The target is a peptidoglycan-binding protein from Oscillospiraceae, or possibly one domain of it. Its site is largely helical, with a hydrophobic patch beside several arginines, and the binder is a 122-residue nanobody. All structures and binding outcomes here are computed, not measured.

Target sequence: MYSTPSNEILRQAQQACKAMAPLLAPLEDCPVNGRHCAATRRNLCRLQRMMGLPQTGEADEAMVRRLQRLNQLCQVCVKAHGPGYAVN

Starting nanobody: QVQLQESGGGSVQAGGSLKLSCAASGRTFSDLIIGWFRQAPGQDREFVATILLEGTTIYADSVKGRFTISRDNAKNTGYLQMNSLKPEDTAVYYCAAANILEDGTSSGFDYWGQGTQVTVSS

The two are predicted to dock like this:
């Protein structure tokens, strides 16, 4: 693992935003490159507003965990699981 | 801790309508994402609809345009209005909830109701 923690944290946030953008209408497409940009900041503010959090437009480890959890919920919403799977 | 109880299930002819309710107790309802899932015998559990804290909704393609999810935070209740019902909609319908601001024990919804049967006959 050779990226700085802040670059990787931001990249993970961007990856979640990009995955959710087709599913959540207020979100726009954004890069997944670990660099801050206007699109990334707008998406983070929008998601923070949807979660009832301060709209800082910034991502830390706690925010990444929340975004990844929301993305997982969204993915459950678009995928069905058979009787051999459990949602835990 | 959240407890969820579904109601409003039953039998109806194709083309008919039903409205399901999901009553929540134990925690502040306004902090919860509410979802509906369904499962027919021998089938995978299927996502139906979810409503987020600010009212953003997501629907499965199979129900879009026919089902409407809503919530009444003052009554701690979520709803699923089901119109233009088809025999393929026959299933046990489950209400589910998650609080994304707290660590959950699963990657999906944390709280589940017991289910309510919906049967749509031709």
């Amino acid at each position: 693992m050779y990226s700085t923690p802040s670059n990787e944290i931001l990249r993970q946030a961007q990856q979640a935003c990009k995955a959710m953008a087709p599913l959540l209408a207020p979100l726009e497409d954004c890069p997944v490159n670990g660099r801050h940009c206007a699109a990334t900041r707008r998406n983070l503010c929008r998601l923070q507003r949807m979660m009832g959090l301060p709209q800082t437009g910034e991502a830390d480890e706690a925010m990444v965990r929340r975004l990844q959890r929301l993305n997982q919920l969204c993915q459950v919403c678009v995928k069905a699981h058979g009787p051999g799977y459990a949602v835990n | 801790q959240v407890q969820l109880q579904e109601s409003g299930g039953g039998s109806v002819q194709a083309g008919g309508s039903l409205k399901l309710s999901c009553a929540a107790s134990g925690r502040t309802f306004s902090d919860l994402i509410i979802g509906w899932f369904r499962q027919a015998p021998g089938q995978d559990r299927e996502f139906v609809a979810t409503i987020l804290l600010e009212g953003t909704t997501i629907y499965a393609d199979s129900v879009k345009g026919r089902f409407t999810i809503s919530r009444d935070n003052a009554k701690n209740t979520g709803y699923l209005q089901m119109n233009s019902l088809k025999p393929e909609d026959t299933a046990v319908y489950y209400c589910a909830a998650a609080n994304i601001l707290e660590d959950g024990t699963s990657s999906g919804f944390d709280y589940w109701g017991q289910g309510t049967q919906v049967t749509v006959s031709s």

Numbering runs sequentially along each chain, without an antibody scheme. At the start, the binder's CDR2 loop meets target L24, M50 and M51, its CDR3 loop covers target R69, L70 and L73, and its framework residues F37 and F47 rest on target V76 and C77. Each design is built from the best so far, called the reference, and compared with it.

## Design 1

Would L101D and G104P hurt how this binder sticks to the target? No, they are predicted to help, and both carry forward. In CDR3, L101 rests against target L53, whereas D101 forms a salt bridge with target R66. P104 lies against target R69, which glycine only grazes. Charge pairing and a stiffer loop may together outweigh the packing lost between binder T50 and target C77.

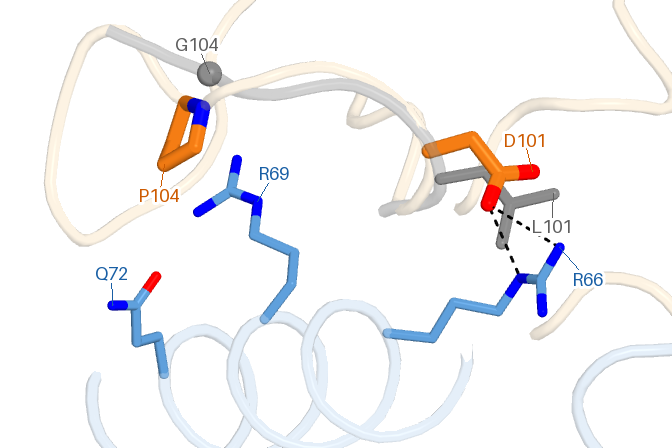
L101D and G104P near target R66, R69 and Q72, with the old binder overlaid on the new pose, old side chains gray, new ones orange and target residues blue. Here and below, any dashes link polar atoms that lie close in one sampled model; the discussion ignores those that don't recur across predictions.

## Design 2

Is complex formation favoured or disfavoured by L53P, E54G and S107D? Favoured, in the prediction, so this becomes the reference. In CDR2, P53 keeps leucine's contact with target M51, while G54 replaces glutamate's packing against target M50 with a hydrogen bond between the two backbones. Proline and glycine may shape a turn that allows this close approach. In CDR3, D107, like the serine before it, only brushes the target.

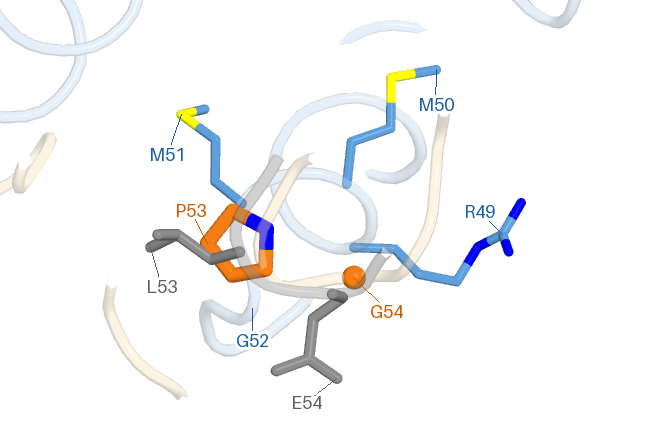
L53P and E54G beside target R49, M50, M51 and G52.

## Design 3

What consequence do G54Y, D101S and G108R have for binding? Predicted binding becomes much weaker. In the reference, G54 and G108 make backbone hydrogen bonds to target M50 and R69, and D101 pairs with target R66. The variant cannot be placed reliably, so crowding and lost charge pairing are only possible explanations.

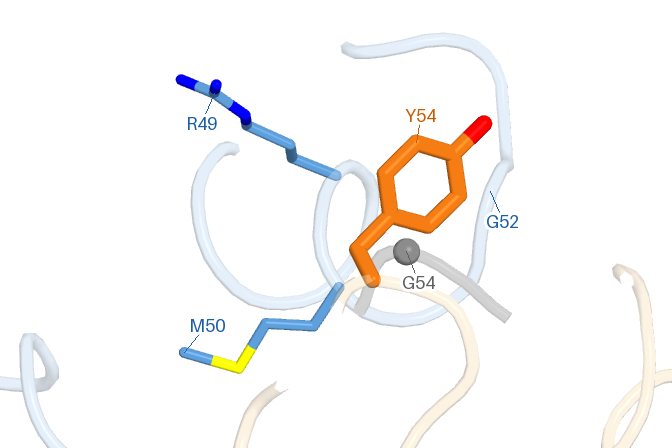
G54Y with target R49, M50 and G52.

## Design 4

Quick check on D101W, S106M and D107I: gain, loss, or wash? A predicted loss. W101 lies against target L53 and R66 but gives up the salt bridge, which packing may not repay. M106 keeps the backbone bond to target R69, and position 107 stays peripheral. The binder also shifts, separating its F37 from target V76.

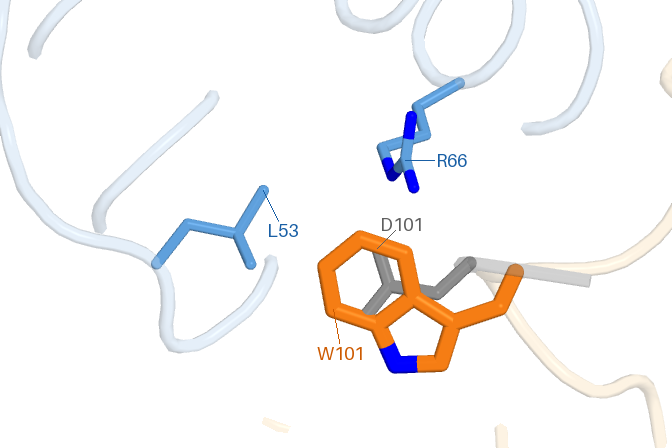
D101W beside target L53 and R66.

## Design 5

Would N99L and D101R hurt binding? Yes, they are predicted to hurt badly. CDR3 position 99 hardly reaches target R69 in either form. R101, however, puts a positive charge beside target R66, probably turning attraction into repulsion. The reference's salt bridge from binder D103 to target R65 also disappears.

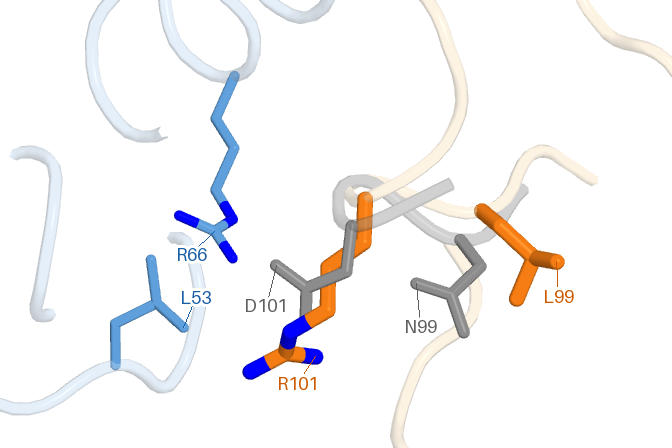
N99L and D101R with target L53 and R66.

## Design 6

Is complex formation favoured or disfavoured by I58L, G108A and F109Y? Neither: predicted binding is about the same, and the reference stays. In CDR2, L58 holds target L24 but loses C77. In CDR3, A108 keeps the backbone bond to target R69 and adds packing against target L73 and V76, while Y109 meets L73 as phenylalanine does. The pose shifts, and small gains and losses may cancel.

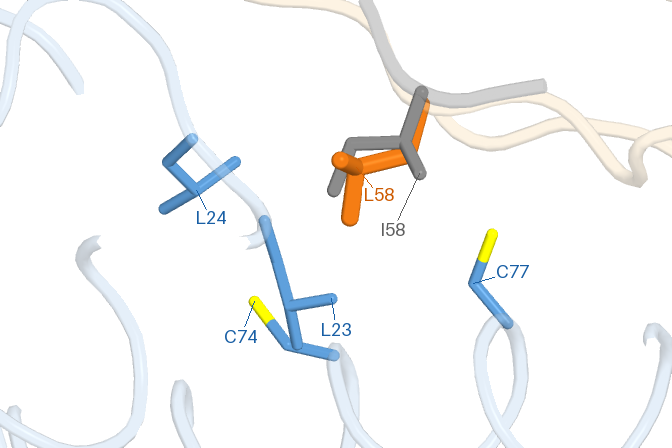
I58L among target L23, L24, C74 and C77.

## Design 7

What do P53W and G108T do to binding? It is predicted to become much weaker. W53 reaches target M50 as well as M51, and T108 adds contact with target V76 while keeping its backbone bond. Yet the binder moves, its L52 leaves target M50, and its D103 loses target R65. The added bulk seems to buy local contacts at the expense of overall fit.

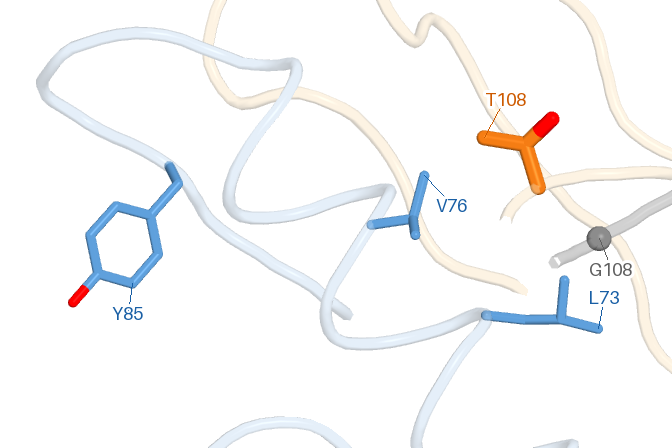
G108T near target L73, V76 and Y85.

## Design 8

T50R, G54A and I58V, all in CDR2: gain, loss, or wash? A large predicted loss. R50 gains packing against target C77, and A54 leans on target M50 with its backbone bond intact. The shorter V58, though, gives up firm contact with target L24 and C77. Binder L52 and D103 also lose target L70 and R65, respectively, suggesting a wider disturbance.

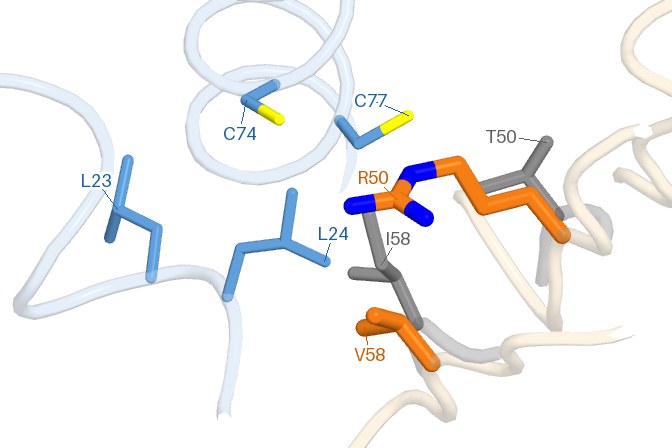
T50R and I58V with target L23, L24, C74 and C77.

## Design 9

Would D101T and G108L hurt the binder's hold? Yes, severely, the prediction says. T101 cannot form the salt bridge to target R66. L108 contacts target Q72, L73 and V76 but loses the backbone bond to R69. The pose shifts: binder I100 and P104 find new contacts, but I100 stops packing against target R66 and R69, and binder F37 leaves target V76. Leucine may be wedging the loop aside.

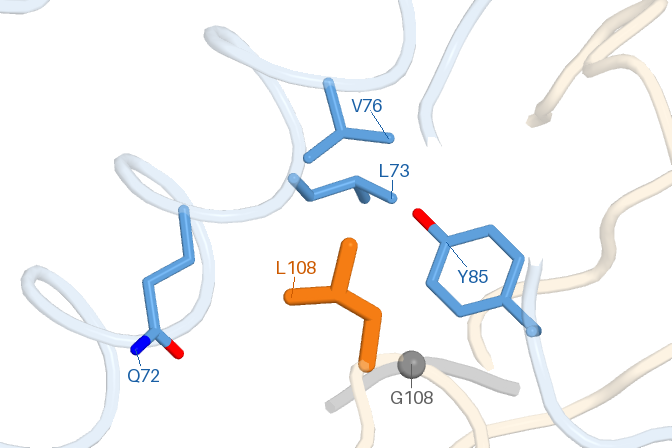
G108L among target Q72, L73, V76 and Y85.

## Design 10

Is complex formation favoured or disfavoured by T56L and I58Y? Strongly disfavoured, as modelled. In CDR2, L56 rests on target M50 just as threonine does, while Y58 keeps target L24 and trades C77 for V87. The ring may fit poorly, but these modest differences do not explain so large a drop.

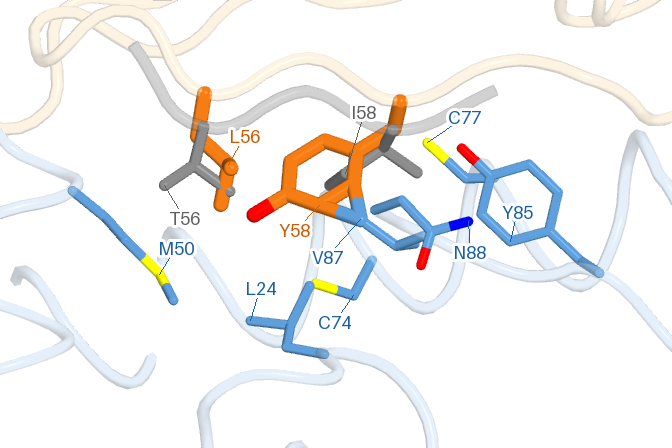
T56L and I58Y with target residues including L24, M50, C77 and V87.

## Design 11

What consequence do I100E and G108M have? Computed binding becomes much weaker. I100, in CDR3, nestles among target M51, R66, R69 and L70. E100 gains a salt bridge to R66 but loses the other three partners, suggesting that charge cannot replace hydrophobic packing here. M108 keeps its backbone bond and presses against target Q72, L73 and V76, perhaps contributing to a shift in pose.

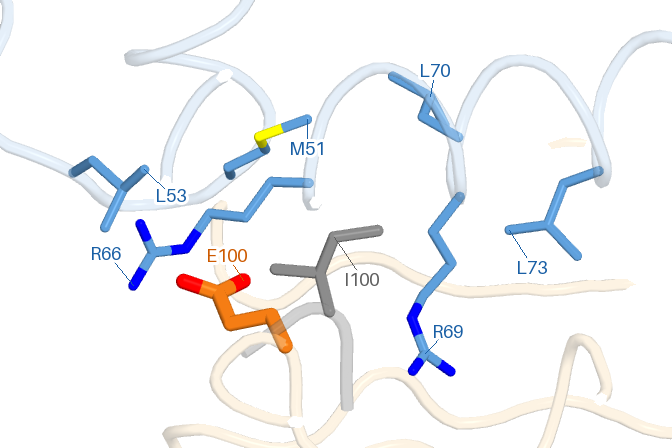
I100E with target residues including M51, R66, R69 and L70.

## Design 12

Quick check on I33V and D103P: gain, loss, or wash? A predicted gain, and both changes enter the reference. In CDR1, the smaller V33 settles against target L73, which isoleucine only skims. In CDR3, P103 surrenders the salt bridge to target R65 and has no lasting target contact. Proline may brace the loop, though the contacts alone cannot show that.

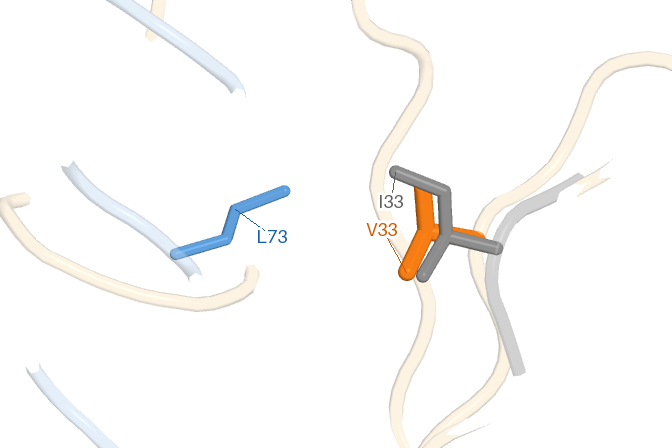
I33V beside target L73.

## Design 13

Would V33I, D101S and D110A hurt binding? Yes, they are expected to hurt greatly. The restored I33 still meets target L73. In CDR3, however, S101 loses the salt bridge to target R66, and A110 loses the one to target R69. Removing both acidic partners is the likelier cause.

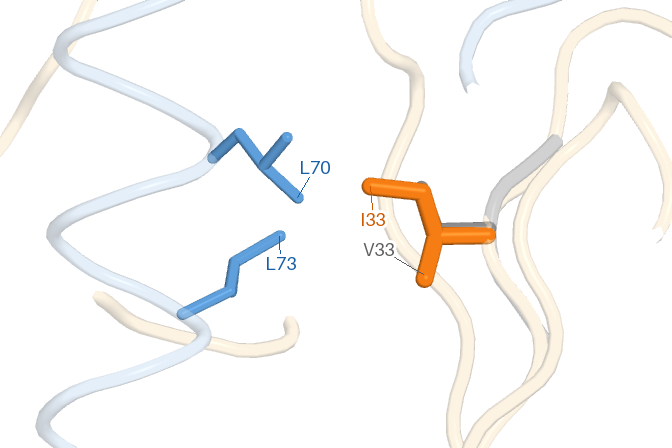
V33I near target L70 and L73.

## Design 14

Is complex formation favoured or disfavoured by D101A and F109Y? Disfavoured, by prediction. Y109 preserves the ring's contact with target L73, while A101 trades the salt bridge for a faint touch on target R66. Since F109Y also appears in the neutral design 6, suspicion falls on the missing charge.

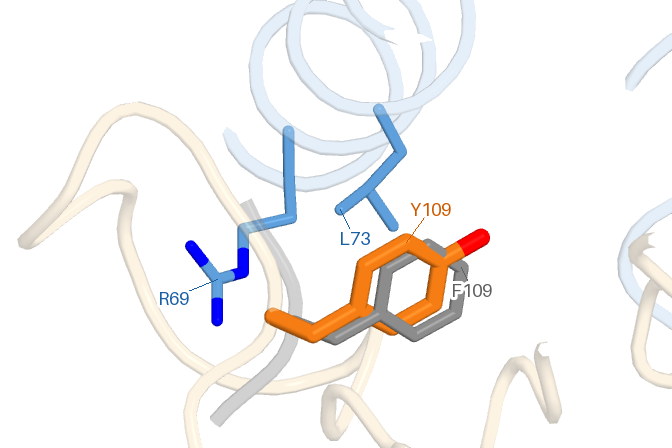
F109Y beside target R69 and L73.

## Design 15

What do P53F and G54Q mean for binding? Modelled binding becomes much weaker. F53 spreads from target M51 onto M50, but Q54 loses the backbone bond to M50. Binder L52 gains packing with target L24, and binder S106 a backbone bond to target R69, apparently too little to offset the altered CDR2 turn.

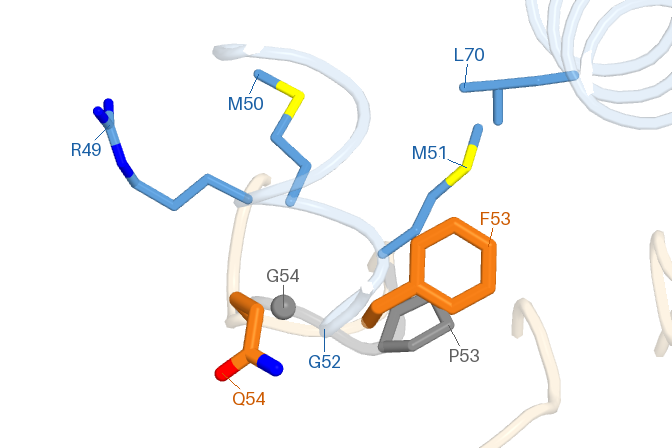
P53F and G54Q with target R49, M50, M51, G52 and L70.

## Design 16

G54R with I100G: gain, loss, or wash? A large predicted loss. These changes replace the glycine bonded to target M50 and remove the side chain lying against target M51 and R69. Either could matter, but no dependable arrangement of the complex emerges to show how.

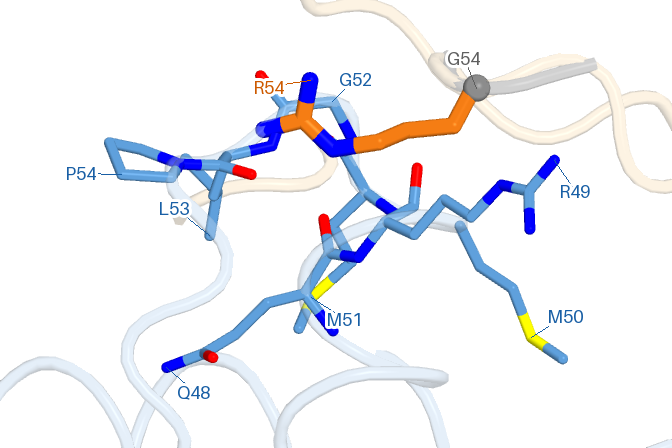
G54R overlaid on the reference's pose, beside target Q48 through P54.

## Design 17

Would G55K and P104S hurt binding? No, the prediction shows no real effect, and the reference stays. CDR2 position 55 only grazes target M50 either way, so lysine probably has room. S104 swaps proline's packing against target R69 for a hydrogen bond to it, plausibly an even exchange.

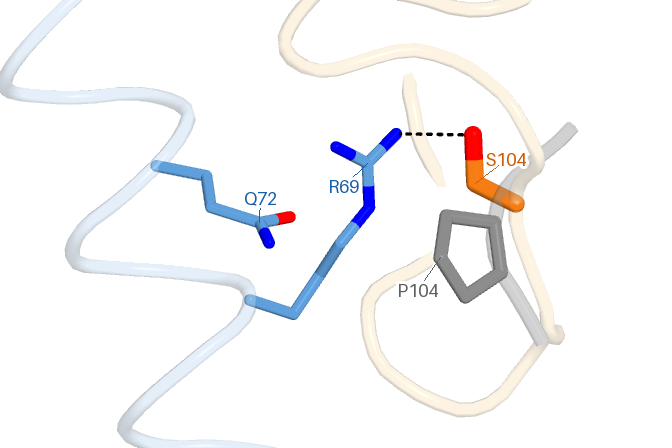
P104S near target R69 and Q72.

## Design 18

Is complex formation favoured or disfavoured by G54T and G108F? It is predicted to be strongly disfavoured. The two glycines bring the binder's backbone close to target M50 and R69, and a branched side chain or a ring could obstruct that approach. The variant's placement is too uncertain to confirm this.

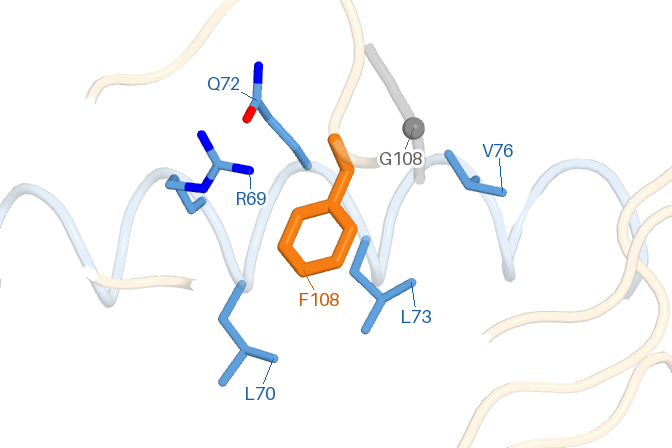
G108F with target R69, L70, Q72, L73 and V76.

## Design 19

What consequence do G54L, I58F and D107A have? Predicted binding becomes much weaker. L54 meets target G52 instead of bonding to M50, and neighbouring binder P53 loses target M51. F58 keeps target L24 and adds C74, while A107 drops the hydrogen bond that D107 makes to target Q72 in this reference. Both loops appear to lose anchoring.

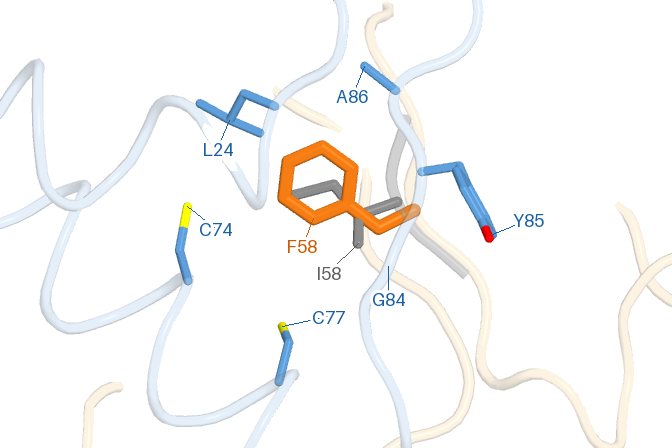
I58F with target residues including L24, C74, C77 and Y85.

## What this target wants

Design 12 is the best overall, with far better predicted binding than the start, although its modelled interface is only moderately certain. It carries I33V, L53P, E54G, L101D, D103P, G104P and S107D.

Final sequence: QVQLQESGGGSVQAGGSLKLSCAASGRTFSDLVIGWFRQAPGQDREFVATILPGGTTIYADSVKGRFTISRDNAKNTGYLQMNSLKPEDTAVYYCAAANIDEPPTSDGFDYWGQGTQVTVSS

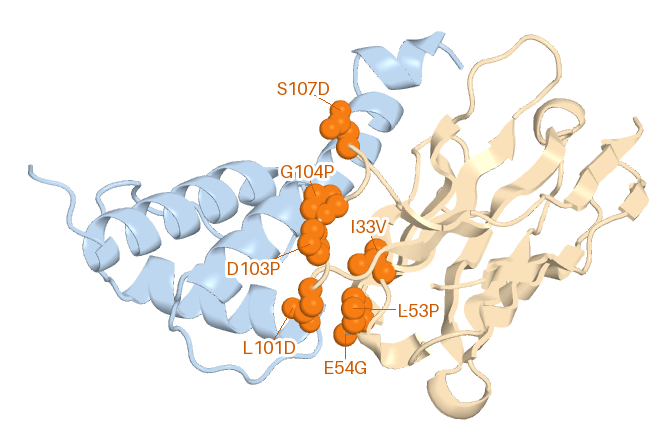
The final complex, with the target pale blue, the binder pale orange and side chains that differ from the start as orange spheres.

Because every design combines changes, lessons about single positions remain inferences. The predictions favour acidic side chains at binder 101 and 110, facing target R66 and R69, while the salt bridge to target R65 appears dispensable. They also favour a snug hydrophobic surface: binder P53 and I100 on target M51, binder I58 on target L24, binder V33, A98 and F109 around target L73, and framework F37 and F47 over target V76, C77 and A80.

Where the binder's backbone bonds to target M50 and R69, the predictions favour small residues: glycine at 54, and glycine or perhaps alanine at 108. Binder positions 55, 104 and 109 seem to allow some variety. The predictions argue against bulk at 54 or 108, aromatic rings at 53 or 58, stripping the hydrophobic side chain from 100, and removing or reversing the negative charge at 101.